The target is uL29, an archaeal protein of the large ribosomal subunit. The site considered here is formed mainly by helices, with a few loop residues, and mixes acidic, basic and nonpolar side chains.

Target sequence: MAKSTAELRGLSVPELEGRLVEIKSDLARERALIASGTRAEKPSKIRGMRRMVARILTIISNKKAGVKVLK

The binder is a nanobody (VHH) of 125 residues, with the starting sequence: DVQLVESGGGLVQPGGSLRLSCAASGRTSSRYSMGWFRQAPGKEREFVVAIDRRGRTNDAVSLEGRFTISRDNAKNTVYLQINSLRPEDTAVYYCASIELGFGPYFTGPDDFDYWGQGTLVTVSS

The predicted pose of the binder on its target:
């Protein structure tokens, strides 16, 4: 988990936005499988996906704001 | 649904190297991420390394880069290269898979959907 945060911070905003689309798609599919009864719910997995979405959004925001703050 | 079969475990000398294999069969897809966990006697199962369908990897920092994962998508197989083996690396090594394309960032055993039977690695002292 700690190493993955460092890797994400090294990505450009467009790359981070692509990663965001990926995990949102995974989250939607996981929810659909649970709703259809195909897969048992794993709350920690859902929570982890949501946490990763939030982390990516925070990194994107910091990259955009970091340029302005440094002025 | 998905069957995972590990191989390559055994007895090794300290400082040696070992390569484990995990073959996936059944309902496999390009959306699966795969990884390795290990469990030493009396310890909890711990995350080692994982790889997603695009080759992106995440490894446990405490293992100091001694564990390298690779993936052969044509064979639905992942490999674990273990270098500079130490007696504390003695454990049962488990292959696991998670139905997420972004899965290498999930390191909890409860997050993974399918598990192999495990292969024992013993590092003599």
């Amino acid at each position: 988990m700690a190493k993955s945060t460092a890797e994400l911070r090294g990505l450009s905003v467009p790359e981070l936005e692509g990663r965001l689309v990926e995990i949102k798609s995974d989250l939607a599919r996981e929810r659909a499988l649970i709703a259809s009864g195909t897969r048992a719910e794993k709350p920690s997995k859902i929570r982890g996906m949501r946490r990763m979405v939030a982390r990516i959004l925070t990194i994107i925001s910091n990259k955009k704001a970091g340029v302005k703050v440094l002025k | 649904d998905v069957q995972l079969v590990e191989s390559g475990g055994g007895l090794v000398q300290p400082g040696g190297s070992l390569r484990l294999s995990c073959a996936a069969s059944g309902r496999t897809s390009s959306r699966y991420s795969m990884g390795w966990f290990r469990q030493a006697p009396g310890k909890e199962r711990e995350f080692v390394v994982a790889i997603d369908r695009r080759g992106r990897t995440n490894d446990a920092v405490s293992l100091e880069g001694r564990f390298t994962i690779s993936r052969d998508n044509a064979k639905n197989t992942v490999y674990l290269q273990i270098n500079s083996l130490r007696p504390e690396d003695t454990a049962v090594y488990y292959c696991a898979s998670i139905e997420l394309g972004f899965g290498p960032y999930f390191t909890g055993p409860d997050d993974f959907d399918y598990w192999g039977q495990g292969t024992l690695v013993t590092v003599s002292s």

Numbering runs sequentially along each chain and follows no antibody scheme. All structures and binding outcomes are computed, and none has been checked by experiment. Each variant is made from, and compared with, the best design so far, called the reference. The first reference is the starting design, which has no reliable predicted placement on the target.

## Variant 1: T57I and I98L

T57I removes a hydroxyl in CDR2, and I98L shifts a side-chain branch in CDR3. Neither original residue has assignable contacts. The variant is predicted to engage the target about as strongly as the reference does. Its placement remains uncertain, and neither substitution is kept.

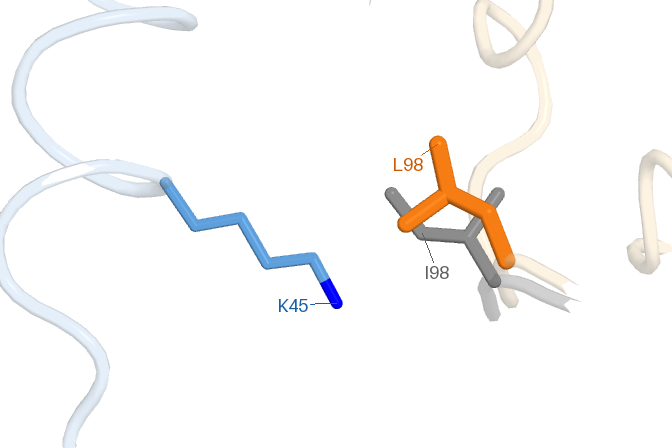
I98L beside target K45, with the old side chain gray, the new one orange and target residues blue. The close-ups each come from a single predicted structure, whose polar contacts are dashed; only those that persist from model to model count as bonds in the text.

## Variant 2: L100F and F106L

Leucine and phenylalanine trade places at two CDR3 positions whose partners are still undefined. Predicted recognition of the target is poorer than in the reference. With no dependable pose for either design, contacts cannot explain the decline, and the pair is dropped.

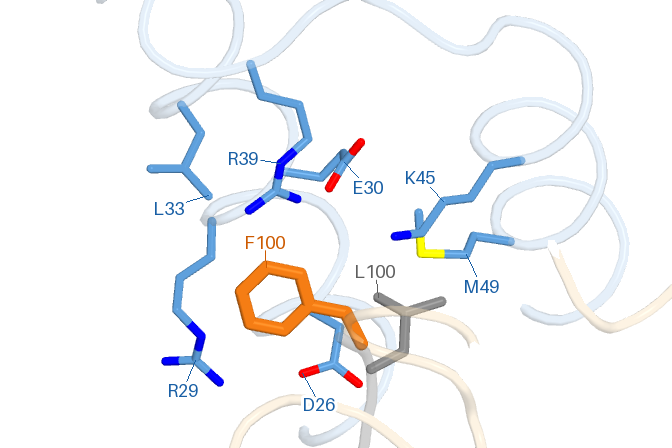
L100F among target residues including D26, K45 and M49.

## Variant 3: R56S and G101H

R56S removes a long cationic side chain from CDR2, while G101H adds an imidazole ring to CDR3. The old residues have no established contacts. Benchmarked against the reference, the variant ranks higher for predicted binding and takes its place.

A defined pose now appears. H101 lies against target E22 and D26, making both backbone and side-chain hydrogen bonds to D26, and S56 grazes target K3 and E7. Either the histidine contacts or relief of repulsion near target K3 could be responsible.

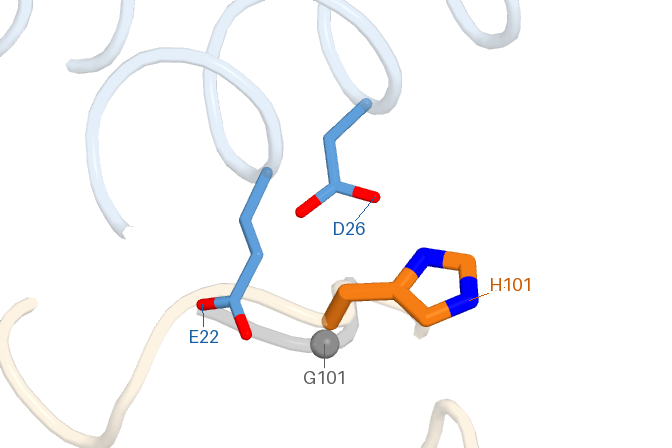
G101H beside target E22 and D26.

## Variant 4: R54F and D111F

Two charged residues become phenylalanine. R54 in CDR2 forms a salt bridge with target E22, close to the like charge of target R19. D111 in CDR3 hydrogen-bonds to target S44 and rests on K45. In the model, the variant engages the target about as strongly as the reference, which stays.

F54 has no steady partner, while F111 covers target K45 and G48. Binder F106 gains contact with target M52 and binder D110 bonds to target S44, but binder I98 leaves target K45. Gains and losses may cancel.

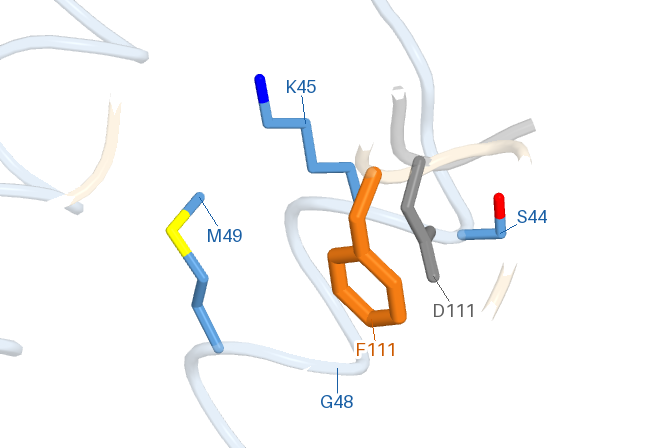
D111F with target S44, K45, G48 and M49.

## Variant 5: H101G

This reversion removes the CDR3 ring that lies on target E22 and D26 and bonds to the latter. Computed recognition is roughly equal to that of the reference, so H101 remains. Glycine preserves the backbone hydrogen bond to target D26. Since this variant differs from the start only by R56S, that substitution probably supplies most of the earlier gain.

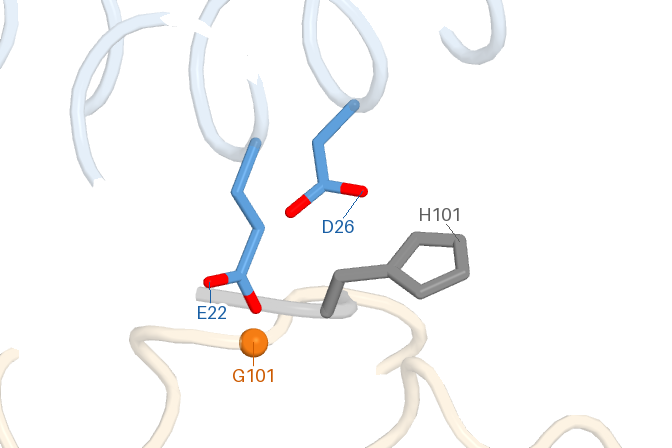
H101G next to target E22 and D26.

## Variant 6: P104S

Serine replaces a CDR3 proline that only brushes target K3. The variant ranks far higher for predicted binding and becomes the reference.

S104 hydrogen-bonds to target K3, although binder F102 loses contact with target I56 and binder F112 loses a backbone bond to target K42. A hydroxyl suits a lysine neighbour, and removing the proline's backbone constraint may also let the loop settle more favorably.

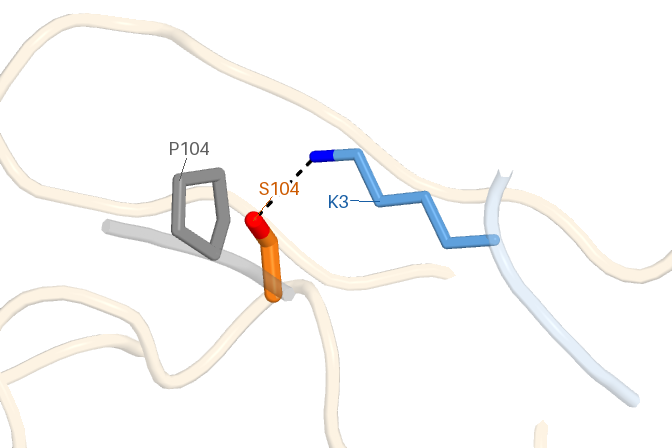
P104S beside target K3.

## Variant 7: Y105K

Y105 in CDR3 lies against target K3 and M52 and hydrogen-bonds to E7. With lysine there, the binder is predicted to engage the target far less strongly than the reference does. The variant has no reliable pose and is discarded. Lysine probably fails to replace the ring's broad packing surface, and it may repel target K3.

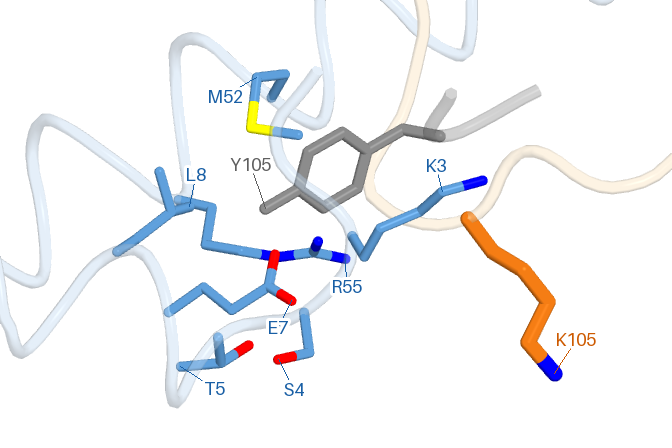
Y105K among target residues including K3, E7, L8 and M52.

## Variant 8: D110S

D110S removes a CDR3 charge in marginal contact with target K42. Modelled recognition is about equal to that of the reference, which is unchanged. S110 skims target K42 and S44, consistent with a peripheral position. The hydrogen bond from binder Y105 to target E7 disappears at no evident cost, suggesting that it is dispensable.

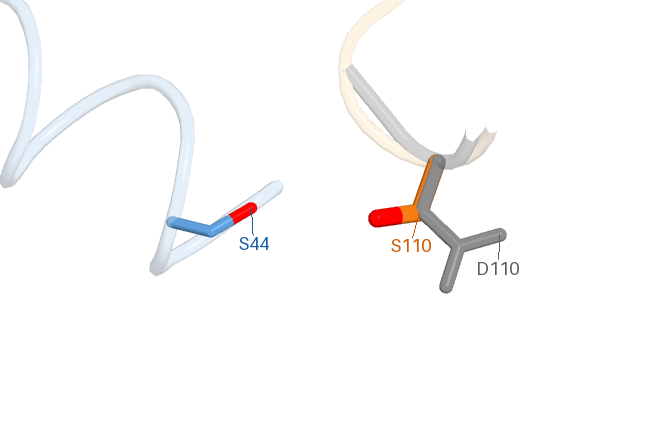
D110S near target S44.

## Variant 9: Y105E and D113Q

Glutamate replaces the tyrosine that contacts target K3, E7 and M52. Glutamine replaces D113 in CDR3, which forms salt bridges with target R39 and K45 near the acidic E30. Against the reference, the variant ranks far lower for predicted binding and is not kept.

No trustworthy pose remains. Both charged replacements of Y105 thus accompany large declines, which points to a need for the ring, but neutralizing D113 may contribute here.

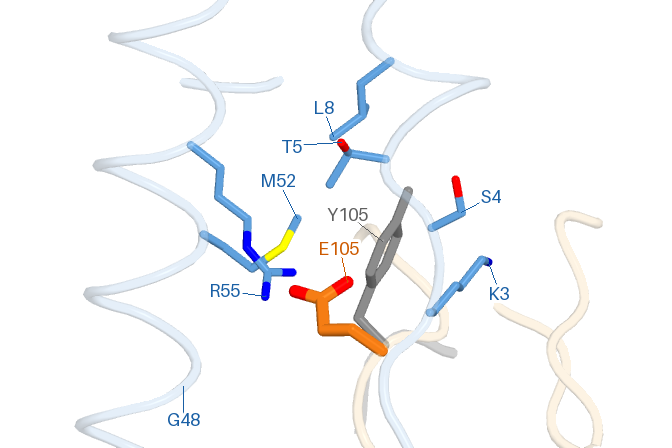
Y105E laid onto the earlier design's pose, near target K3, L8 and M52.

## Variant 10: H101F and Y105F

Two polar CDR3 rings become phenylalanine. Besides packing, H101 hydrogen-bonds to target D26, and Y105 to target E7. The variant is expected to engage the target far less strongly than the reference and is set aside.

F101 retains its packing and backbone bond but lacks the side-chain bond. F105 stays on target M52 while shifting from K3 to S4 and L8. Each side-chain hydrogen bond has been lost before without penalty, so a larger ring at 101 or displaced packing at 105 may matter more. The two effects cannot be separated.

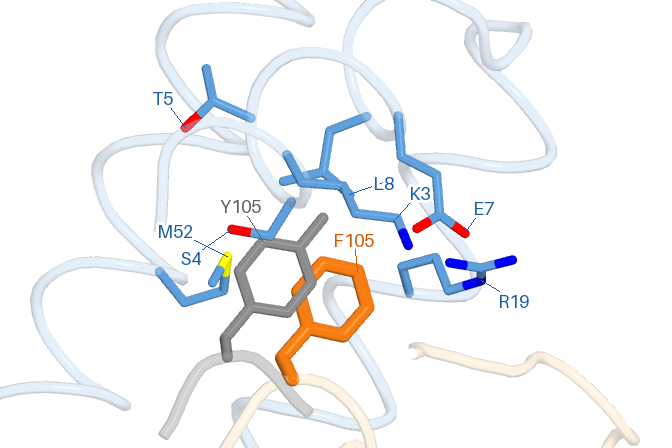
Y105F with target residues including K3, S4, L8 and M52.

## Variant 11: L100Y

L100 in CDR3 nestles among target D26, K45 and M49. In the L100Y variant, predicted recognition is far poorer than in the reference. The binder can no longer be placed with confidence, and leucine stays. The space probably suits a compact aliphatic group better than a long, rigid ring.

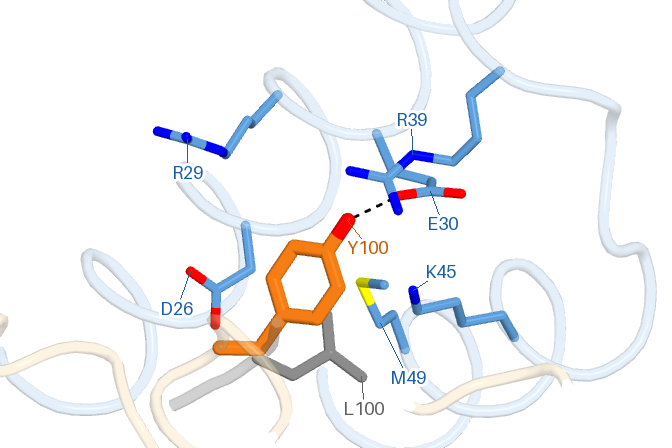
L100Y among target residues including D26, K45 and M49.

## Variant 12: I98Y and E99N

These CDR3 substitutions enlarge I98, which rests on target K45, and neutralize E99, which forms salt bridges with target R29 and R39. The variant ranks far below the reference for computed binding and is dropped. Its pose is undefined. Crowding at 98, lost charge pairing at 99, or both could account for the result.

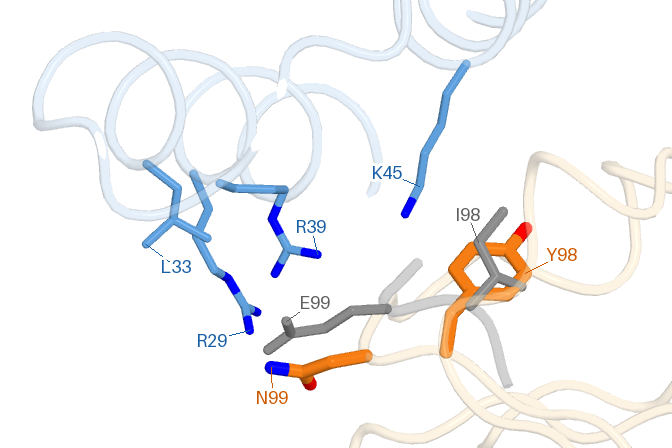
I98Y and E99N with target R29, L33, R39 and K45.

## Variant 13: R54A and F106Y

R54A truncates the arginine that lies on target R19 and pairs with E22. F106Y adds a hydroxyl to a CDR3 ring covering target K45, G48 and M49. The variant is predicted to engage the target about as strongly as the reference and is not adopted.

A54 makes no lasting contact. Y106 lies on target K45 and G48 and hydrogen-bonds to the backbone of K45 and M49, while binder F102 and D111 lose some packing. The new bonds may offset these losses, or the R54 salt bridge may be worth little beside a like charge.

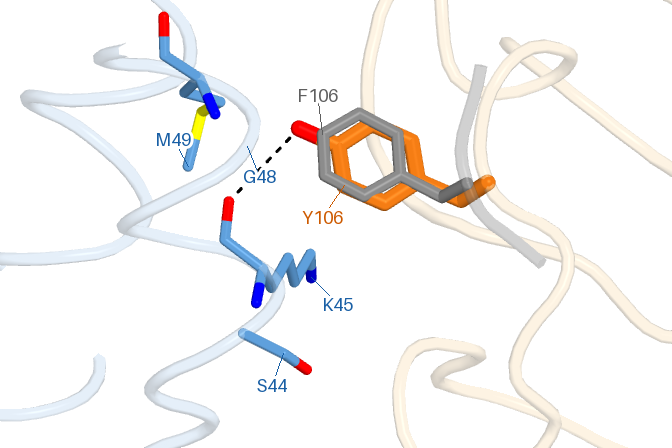
F106Y with target S44, K45, G48 and M49.

## Variant 14: G108N

Asparagine replaces a CDR3 glycine that has no steady target partner. Predicted recognition is about equal to that of the reference, so glycine stays. N108 just reaches target S44, binder D111 gains packing there, and binder Y105 again loses its bond to target E7. Position 108 appears to have room for a side chain but little use for this one.

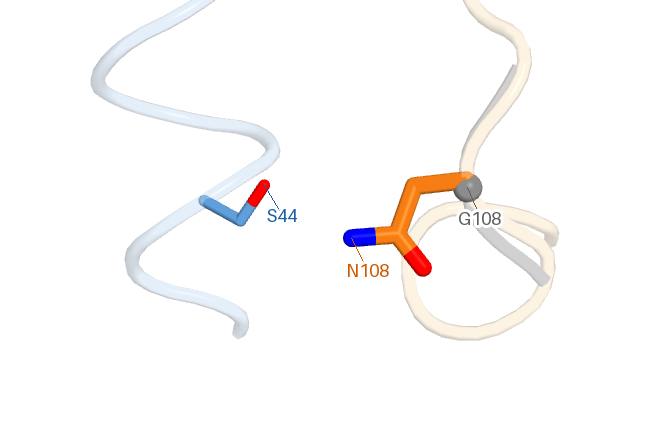
G108N near target S44.

## Variant 15: D110S and F112W

D110S returns alongside F112W, which enlarges a CDR3 ring. Both original residues only graze target K42. Benchmarked against the reference, the variant ranks higher for predicted binding, and both substitutions are carried forward.

S110 lightly touches target K42 and S44, W112 remains marginal at target K42, and the bond from binder Y105 to target E7 is lost. Because D110S alone is neutral in the same background, tryptophan probably supplies the gain, by itself or together with serine. The contacts do not show how.

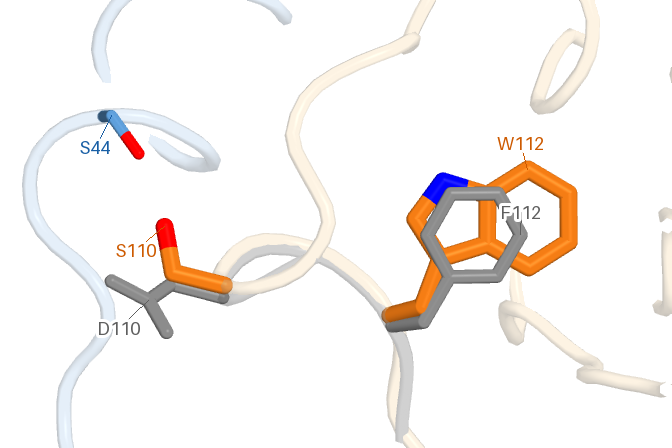
D110S and F112W, with target S44.

## Variant 16: H101Y and D111K

H101Y enlarges the ring on target E22 and D26. D111K reverses the charge of a residue that hydrogen-bonds to target S44 and the backbone of K45. In the model, the variant engages the target far less strongly than the reference, and it is discarded.

Y101 keeps its packing on target E22 but only the backbone bond to D26. K111 lies against target S44 and K45 without hydrogen bonds, and binder S56, T57 and S104 all lose their bonds to target K3. Repulsion from target K45 or bulk at 101 may shift the binder, though neither is isolated.

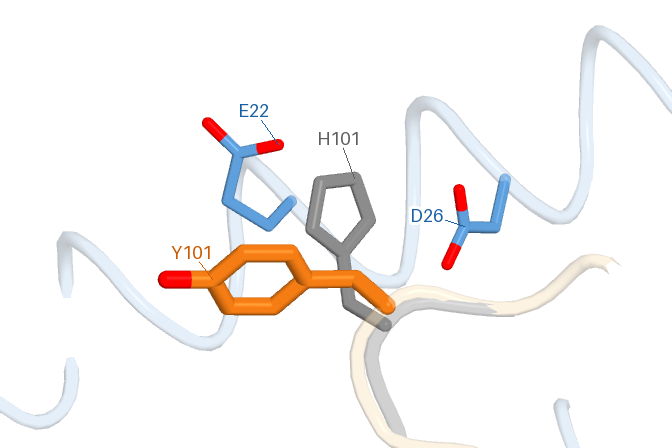
H101Y beside target E22 and D26.

## Variant 17: R54K and G108N

R54K conserves the CDR2 charge that sits against target R19 and pairs with E22, while G108N again replaces a glycine without steady contacts. Computed recognition is about equal to that of the reference, which stands. K54 keeps the salt bridge and leaves target R19, N108 brushes target S44, and binder F102 and D111 gain packing. Both substituted positions appear tolerant.

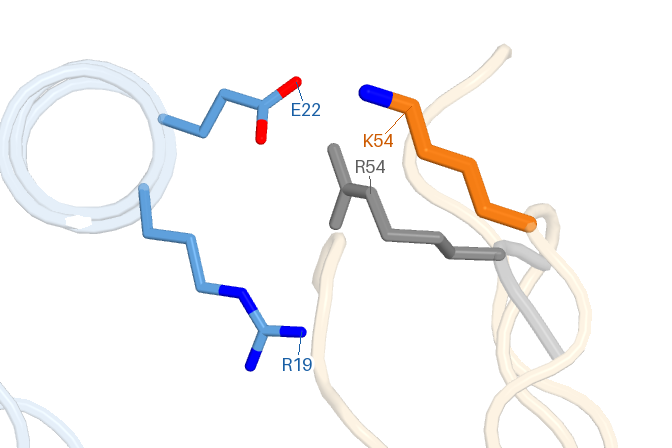
R54K with target R19 and E22.

## The resulting design

The best design is variant 15, which carries R56S, G101H, P104S, D110S and F112W. It has a confidently modelled interface and ranks far above the start for predicted binding.

Final sequence: DVQLVESGGGLVQPGGSLRLSCAASGRTSSRYSMGWFRQAPGKEREFVVAIDRRGSTNDAVSLEGRFTISRDNAKNTVYLQINSLRPEDTAVYYCASIELHFGSYFTGPSDWDYWGQGTLVTVSS

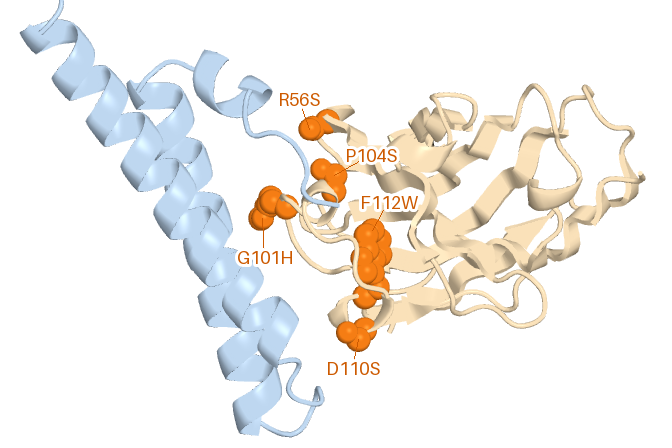
The whole final complex, with the target pale blue, the binder pale orange and side chains that differ from the start as orange spheres.

The predictions favor an interface carried by CDR3, with a nonpolar center. Leucine at 100 fits among target D26, K45 and M49, and tyrosine at 105 covers target K3, L8 and M52. Binder I98, F102 and an aromatic ring at 106 extend this packing, while H101 meets target E22 and D26.

Around that center, they favor small polar side chains at 56 and 104, where serines bond to target K3. Acidic residues at 99, 111 and 113 complement the basic patch of target R29, R39, K42 and K45, although none is tested alone. Tryptophan appears helpful at 112, and positions 54, 108 and 110 tolerate the replacements tried.

The predictions argue against a charge at 105 and a large ring at 100. On the weaker evidence of paired substitutions, they also discourage rings larger than histidine at 101, added bulk at 98, lysine at 111 and removal of the negative charge at 99 or 113.